The target is the plasmid pRiA4b Orf3-like domain-containing protein.

Target sequence: MYQLKITIRDSKPPIWRRVLVPEQIPFSELHAVIQLAFGWNDEHLYMFEKGRKGDPGSEYRVWGEDESMGNAAITPLWAALQNDGDKLVYTYDFGDWWDCVIVLEKQTHDTSNQPISCLRGKGTTPVENSGGLHGYNELLLQARESDNPEQAEIHNFLMLDIERRVYDLSSINDRLQALN

Starting minibinder: MEIDLTGLTFREIIREGMQAFKASDEPLTFRINAKKEGAGPFLLEAFEHDRPIEYEVREEDGNFVAIVRKRPPR

Predicted complex (target, then binder):
């Protein structure tokens, strides 16, 4: 089992979820875990990235749904995450560009059938189609302006899917049961 | 208008290409190093996922060149 910490990049305060997953699951299943843990609707393209350009002995690798990428549907997590502290970047929605940093925190060699689960988290997930983290934060500021004529409309948009986007450990784990 | 994405990483190509695409309703021409395997075709797939498009593709001087137009919503 891998313990992963998944943090929305540059979120302040940090928005994150800590999950347990089998190391043999494909990247496409980790995508599903991330979607359910954050309460997103799985309506956009995604990719996972490891490495960076130009380092000797370090190669850039990407997995996703496109044929030009590594096949996320069959590539297991252990092909990219091997040591504690290893990192991936997950990008969801190439219009809004939701980046998440994924850290392998620790590994357990447990042969029992442990379910995919969330252990802990923090923060309300930004609503989809809000213009990425920057656009979402601008909407939050606008919703607090007392003389803004659009305040009620912005508030209603910010409340879309809120019950899945707030951090609630039991609710997250209820949703994750679909993967077990 | 021509958007030059040659010399960029795979991630930068997709991010900057999508930014330019979303910022303009005018036809755009994207130039990408053809040796960046799959970045050009993937960028077009990302555009099509965002909205209906029409496009033409050619190779020119070792570059993938795509002329992209947004279709009106139906």
């Amino acid at each position: 089992m891998y313990q992963l910490k998944i943090t929305i990049r540059d979120s302040k305060p940090p928005i994150w979820r800590r999950v347990l997953v089998p190391e043999q699951i494909p990247f496409s299943e980790l995508h599903a875990v991330i979607q359910l843990a954050f309460g997103w609707n799985d309506e956009h393209l995604y990719m996972f990235e490891k490495g960076r350009k130009g380092d000797p002995g370090s190669e850039y690798r990407v997995w996703g749904e496109d044929e030009s990428m590594g096949n996320a549907a069959i590539t297991p997590l252990w092909a990219a995450l091997q040591n504690d502290g290893d990192k991936l970047v997950y990008t969801y929605d190439f219009g809004d560009w939701w980046d998440c940093v994924i850290v392998l925190e620790k590994q357990t060699h447990d042969t029992s059938n442990q379910p995919i689960s969330c252990l802990r988290g923090k923060g309300t997930t930004p609503v989809e189609n809000s213009g990425g983290l920057h656009g979402y934060n601008e909407l939050l500021l606008q919703a607090r302006e007392s003389d803004n004529p659009e305040q009620a409309e912005i508030h209603n948009f910010l409340m879309l899917d809120i019950e899945r986007r707030v951090y609630d450990l039991s609710s997250i784990n209820d949703r994750l049961q679909a993967l077990n | 208008m021509e958007i030059d994405l040659t010399g960029l990483t795979f991630r930068e190509i997709i991010r900057e290409g999508m930014q330019a695409f979303k910022a303009s309703d005018e036809p755009l021409t994207f130039r990408i190093n053809a040796k960046k395997e799959g970045a050009g075709p993937f960028l077009l797939e990302a555009f099509e996922h965002d909205r209906p498009i029409e496009y033409e593709v050619r190779e020119e001087d070792g570059n993938f060149v795509a002329i992209v137009r947004k279709r009106p919503p139906r």

Every structure here is a computer model, and every effect on binding is predicted from those models rather than measured.

Round 1 tries F10L/F42W. The binder's Phe10, in helix 1, rests against the target's Met69, while Phe42, in helix 2, touches the target's Met69 and Phe94. It would seem that the pair leaves predicted affinity far lower. The variant has no reliable placement on the target, so there are no new contacts to inspect. Tryptophan may be too bulky, but either substitution could be responsible. The starting design stays.

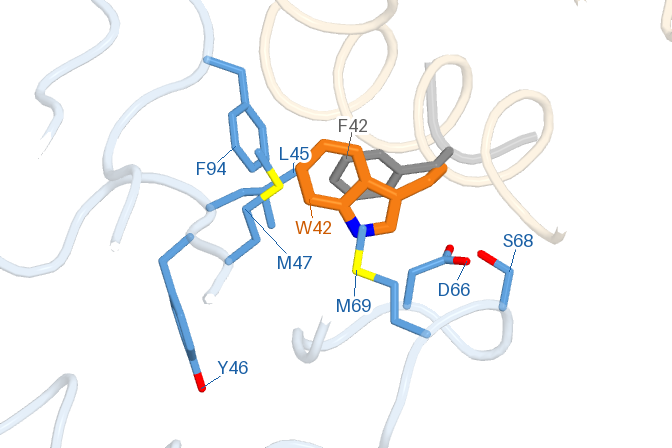
F42W near the target's Met47, Met69 and Phe94, with the old side chain gray, the new one orange and target residues blue. Dashes in these pictures mark polar contacts in a single prediction; only those that persist from model to model count as bonds in the text.

Round 2 makes F42M alone, replacing the ring that lies against the target's Met69 and Phe94. Computed affinity following F42M turns out higher, and this becomes the best design so far. Met42 keeps the contact with Phe94 and trades Met69 for the target's Met47 and Trp63. Elsewhere, the binder's Arg11 reaches the target's Pro56, and the binder's Glu45 no longer sits near the like charge of the target's Asp66. A slimmer, flexible hydrophobic side chain probably fits here more easily than a ring.

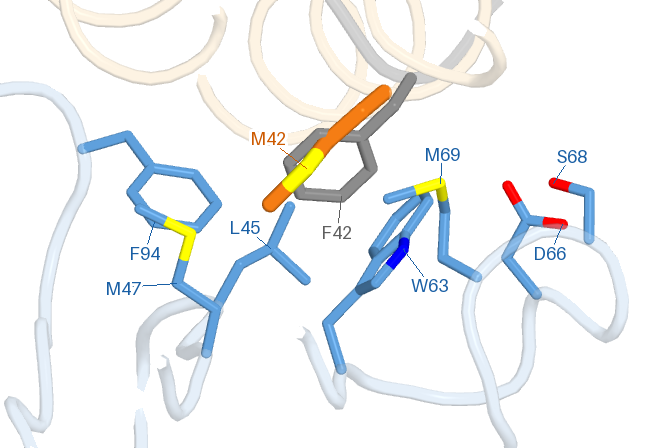
F42M among the target's Met47, Trp63, Met69 and Phe94.

Round 3 brings P41R/H49Q, both in helix 2. Pro41 has no consistent partner, while His49 hydrogen-bonds to the backbone of the target's Glu43 and leans on its His44 and Leu45. A note on this pair: predicted binding goes down, so it is dropped. Arg41 finds no lasting contact, Gln49 keeps only Leu45, and contacts shift around the binder's Phe10 and Met42. Losing histidine's hydrogen bond and ring packing is a plausible cause, though the two substitutions are not separated.

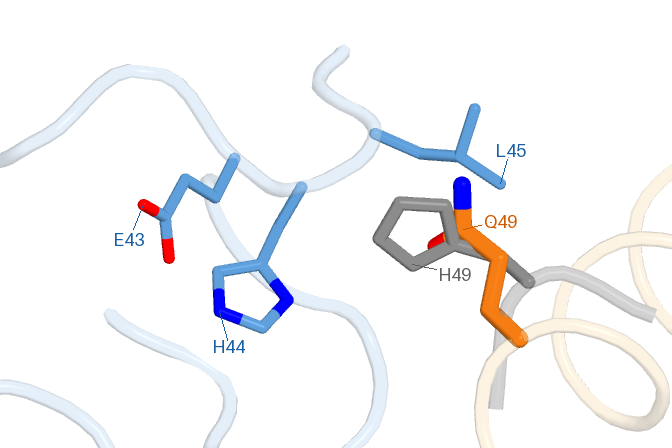
H49Q beside the target's Glu43, His44 and Leu45.

Round 4 moves to helix 1 with R11L/M18I. Arg11 forms salt bridges with the target's Glu49 and Asp99, hydrogen-bonds to its Thr91 and touches its Pro56 and Trp97. The binder's Met18 meets the target's Phe94. My guess from the models is that the pair greatly weakens binding, and it is not kept. No convincing complex emerges. Leucine cannot make arginine's polar interactions, which may explain the result, although Ile18 could contribute.

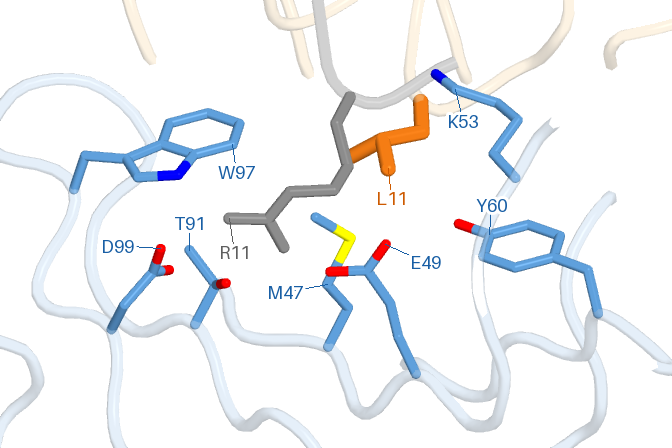
R11L with the target's Glu49, Thr91, Trp97 and Asp99.

Round 5 tests F10M/I14E. The binder's Phe10 now touches the target's Arg61 and Met69, and Ile14, a turn further along helix 1, sits against the target's Phe94 and Trp97. The prediction is that the pair likely makes a much looser binder than the best design so far, so it is set aside. The variant cannot be positioned with confidence. Pressing a negative charge against two aromatic rings is probably costly, but the effect of Met10 is unknown.

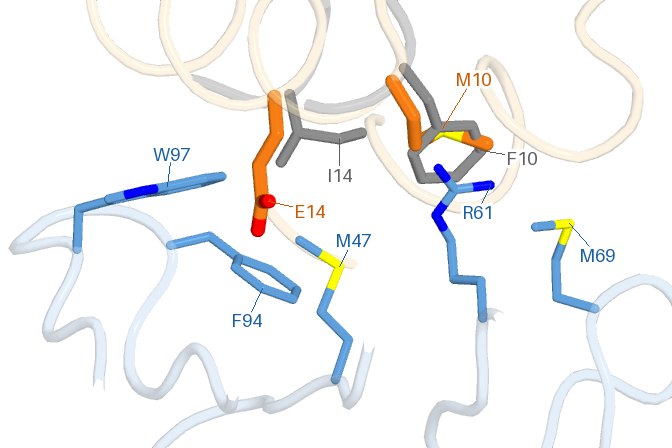
I14E and F10M laid onto the earlier design's pose, near the target's Arg61, Met69, Phe94 and Trp97.

Round 6 makes R11M, changing only the arginine that pairs with the target's Glu49 and Asp99 and bonds to its Thr91. With R11M, the modelled binder may well hold the target far less avidly, so Arg11 stays. There is no dependable bound structure. Methionine is long and flexible like arginine but has no charge, which suggests that this site needs the charged, hydrogen-bonding tip as well as something to fill the space.

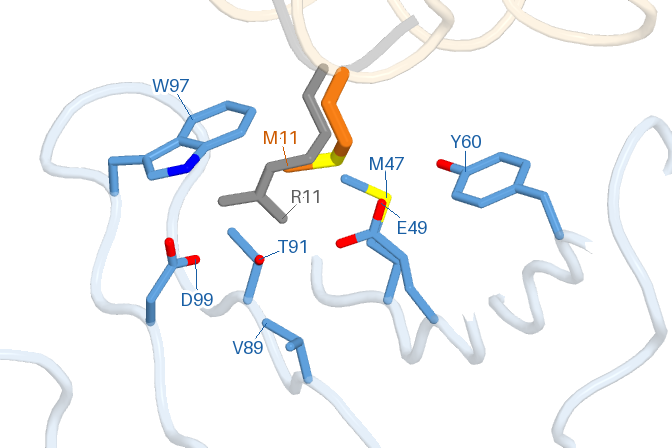
R11M facing the target's Glu49, Thr91, Trp97 and Asp99.

Round 7 combines F10L/E45D. The binder's Phe10 contacts the target's Arg61 and Met69, and Glu45, in helix 2, lies against the target's Trp63. It would seem that these substitutions leave computed affinity much lower, and neither is carried forward. The models do not settle on a binding arrangement. Both side chains get smaller and may fall short of their partners. F10L also features in round 1, but neither round tests it alone.

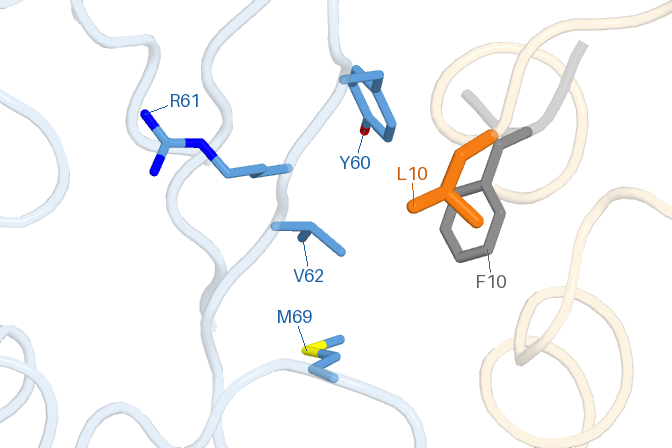
F10L near the target's Tyr60, Arg61, Val62 and Met69.

Round 8 tries K22R/M42L. Lys22, in helix 1, only grazes the target's Gly95, while the binder's Met42 nestles among the target's Met47, Trp63 and Phe94. Predicted affinity following the pair turns out higher, making this the best design so far. Arg22 rests on Gly95 and forms a salt bridge with the target's Asp96. Leu42 retains Trp63 and Phe94, and the binder's Phe10 now reaches Trp63 too. The new salt bridge is an appealing explanation, but leucine may share the credit.

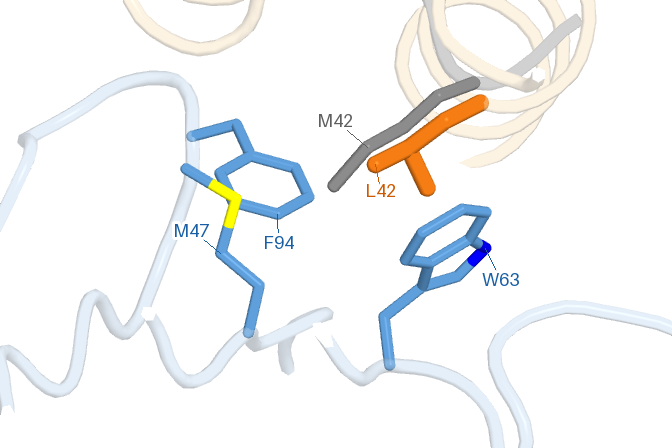
M42L against the target's Met47, Trp63 and Phe94.

Round 9 makes L42G, at the leucine that touches the target's Trp63 and Phe94. A note on L42G: modelled binding goes down sharply, and Leu42 is retained. The variant has no trustworthy position on the target. Glycine offers no side chain for those rings to pack against, and it tends to destabilize helices, so both the interface and helix 2 may suffer.

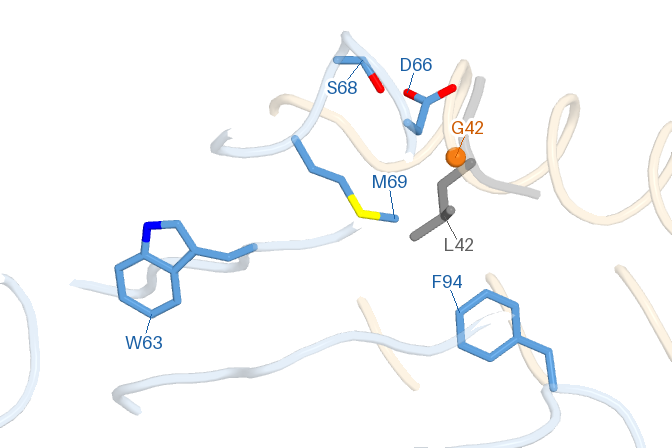
L42G with the target's Trp63, Met69 and Phe94.

Round 10 tests R15W/A46V. Arg15, in helix 1, lies along the target's Trp97, and Ala46, in helix 2, touches the target's Phe94. My guess from the predictions is that the pair weakens binding, so it is left behind. Both new residues keep those partners, but the binder's Phe10, Met18 and Arg22 lose their packing against the target's Trp63, Phe94 and Gly95, respectively. Added bulk at either position may nudge helix 1 out of place.

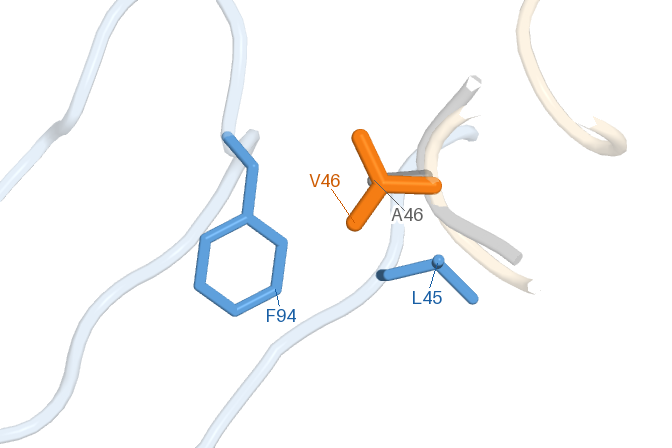
A46V next to the target's Leu45 and Phe94.

Round 11 brings R11E/L42A. The binder's Arg11 bridges the target's Glu49 and Asp99, with the target's Arg9 nearby, and the binder's Leu42 sits on the target's Trp63 and Phe94. In the models, the pair likely makes a far looser binder than the best design so far, and it is discarded. No credible complex is found. Glutamate would probably repel the two acids, while alanine gives up most of leucine's hydrophobic surface. Either could account for the drop.

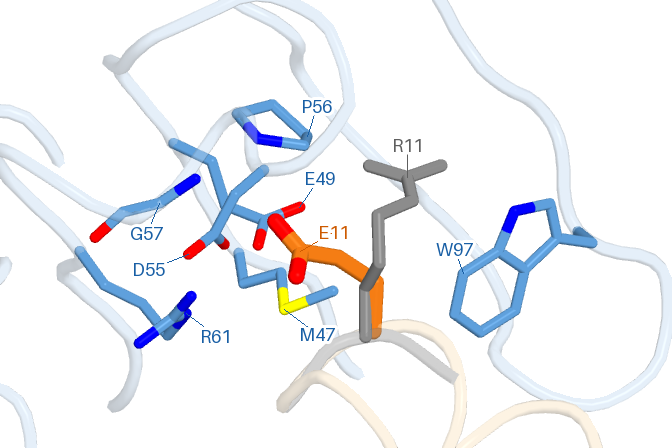
R11E laid onto the earlier design's pose, near the target's Glu49, Asp55, Pro56 and Trp97.

Round 12 tries G38D/H49Q in helix 2. Gly38 just brushes the target's Trp63, while His49 bonds to the backbone of the target's Glu43 and contacts its His44 and Leu45. With this pair, the binder may well bind less avidly, as computed, so the best design so far stands. Asp38 rests against Trp63, and Gln49 touches His44 and hydrogen-bonds to the backbone of Leu45. As in round 3, the bond to Glu43 is gone, hinting that histidine suits this spot, though Asp38 may also matter.

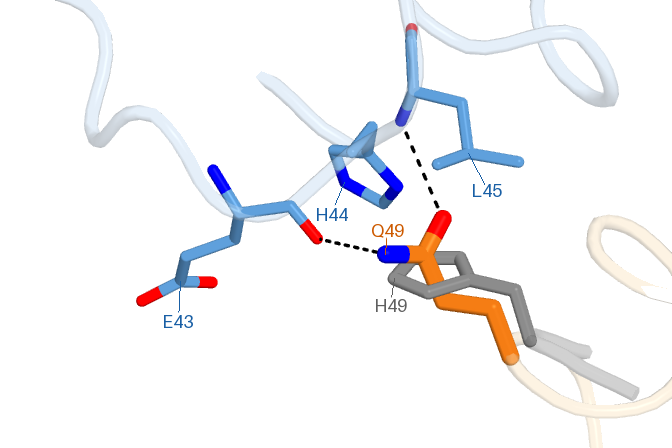
H49Q alongside the target's Glu43, His44 and Leu45.

Round 13 combines P41R/L42V. The binder's Pro41 now touches the target's Met69, and its neighbor Leu42 meets the target's Trp63 and Phe94. It would seem that the pair leaves predicted affinity higher, and both substitutions join the best design so far. Val42 sits against the target's Asp66, Met69 and Phe94, while Arg41 only skims the target's Asp66 and Ser68.

Helix 1 changes partners too: Phe10 moves from the target's Arg61 and Trp63 to its Tyr60 and Val62, Ile14 gains the target's Met47, and Arg11 leaves the target's Pro56. The compact valine may let the helices seat differently, and replacing proline may ease helix 2. Neither effect is isolated.

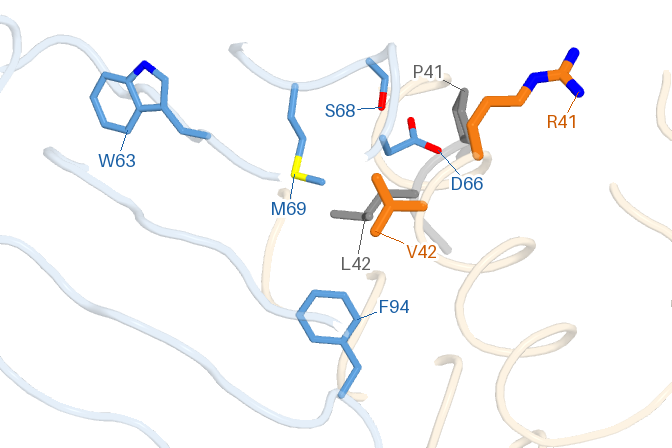
L42V and P41R near the target's Trp63, Asp66, Ser68, Met69 and Phe94.

Round 14 makes R11L on its own. The binder's Arg11 still engages the target's Glu49, Thr91, Trp97 and Asp99. Computed affinity following R11L turns out far lower, and arginine is kept. The models offer no reliable bound arrangement. Unlike round 4, this shows that leucine alone is enough to cause the predicted loss, most likely because it leaves the two acids without their positive partner.

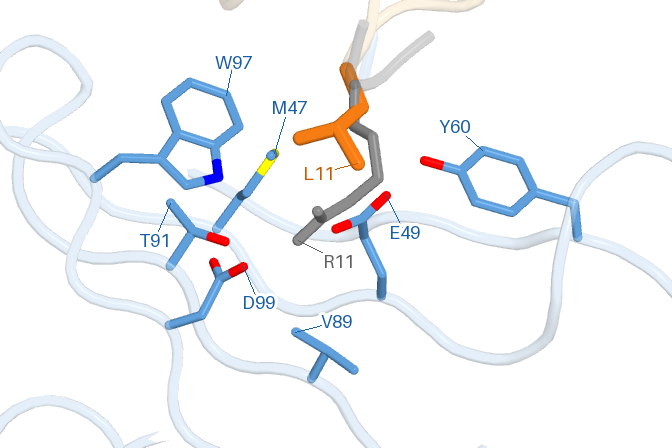
R11L among the target's Glu49, Thr91, Trp97 and Asp99.

Round 15 tests V42T/E45R. The binder's Val42 contacts the target's Asp66, Met69 and Phe94, and its Glu45 lies against the target's Leu45 and the similarly charged Asp66. A note on this pair: expected binding goes down, so it is not adopted. Thr42 hydrogen-bonds to the target's Asp66 and Ser68 and keeps Met69, but loses Phe94. Arg45 forms a salt bridge with Asp66 and reaches the target's Glu65. The new polar bonds may not repay the lost hydrophobic packing and the cost of shedding water.

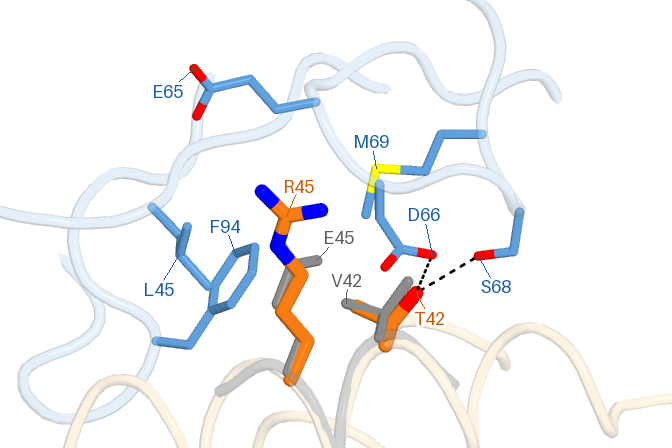
V42T and E45R with the target's Glu65, Asp66, Ser68, Met69 and Phe94.

Round 16 tries R15K/E45R. The binder's Arg15 rests on the target's Trp97, and its Glu45 on the target's Leu45 and Asp66. My guess from the models is that the pair weakens binding severely, and it is passed over. Lys15 still touches Trp97, while Arg45 touches only Asp66, without a salt bridge. These modest contact changes do not explain so large a drop. E45R is shared with round 15, which makes it a suspect, but only that.

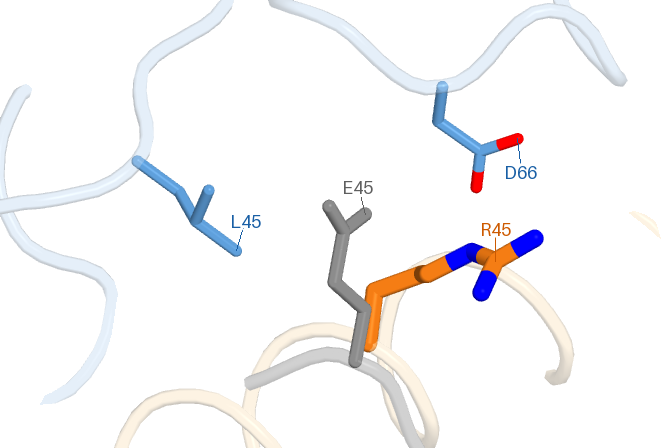
E45R beside the target's Leu45 and Asp66.

Round 17 makes R22G. The binder's Arg22 lies against the target's Gly95 and forms a salt bridge with its Asp96. With R22G, the modelled binder may well hold the target less avidly, so Arg22 remains. Gly22 makes no persistent contact. This supports a useful role for the salt bridge, although glycine could also loosen helix 1.

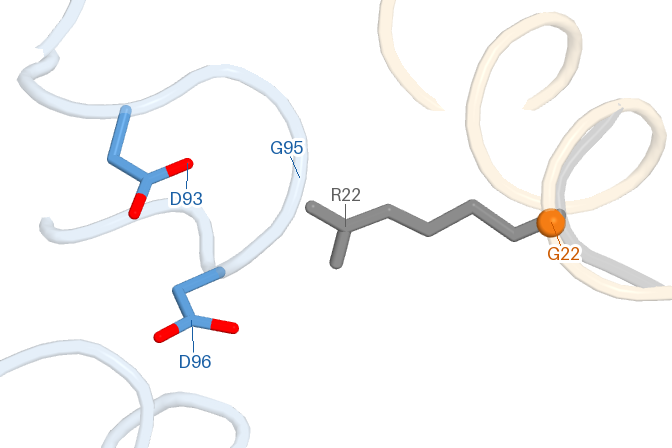
R22G near the target's Asp93, Gly95 and Asp96.

The best design overall is the one from round 13, which carries K22R/P41R/F42V relative to the start. It is predicted to bind far better than the starting design, and its interface is modelled with confidence.

Final sequence: MEIDLTGLTFREIIREGMQAFRASDEPLTFRINAKKEGAGRVLLEAFEHDRPIEYEVREEDGNFVAIVRKRPPR

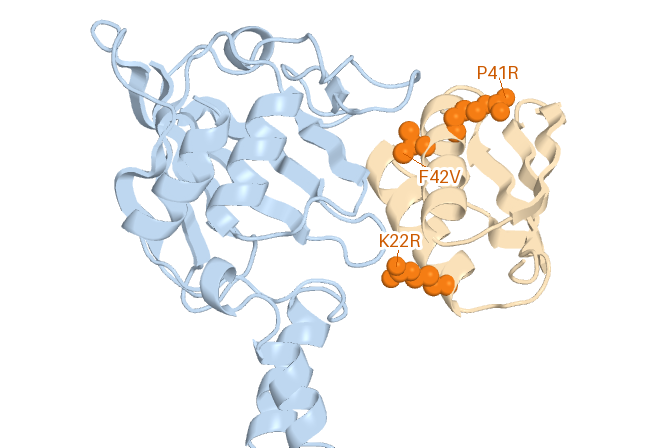
The whole final complex, with the target pale blue, the binder pale orange and the side chains that differ from the start shown as orange spheres.

So what does this target want? Most clearly, the predictions favor arginine at binder position 11, where it reaches the target's Glu49, Asp99 and Thr91. Leucine or methicine alone is very costly there. They also favor arginine at position 22, paired with the target's Asp96.

At position 42, the predictions favor a modest hydrophobic side chain touching the target's Phe94. Methionine beats phenylalanine, leucine and valine each appear in further improvements, and glycine goes too far. Around it, the best design keeps Ile14, Met18 and a small Ala46 against the same target ring, with Phe10 on the target's Tyr60 and Val62. It also keeps Arg15 on the target's Trp97, Glu45 on its Leu45 and His49 bonded to its Glu43 backbone. These positions change only in pairs, so their individual preferences are less certain.

The things to avoid, by these predictions, are removing the positive charge at position 11 and putting glycine at 22 or 42. More tentatively, avoid a charge at 14, added bulk at 15 and 46, glutamine at 49, and trading hydrophobic packing for polar bonds around the target's Asp66.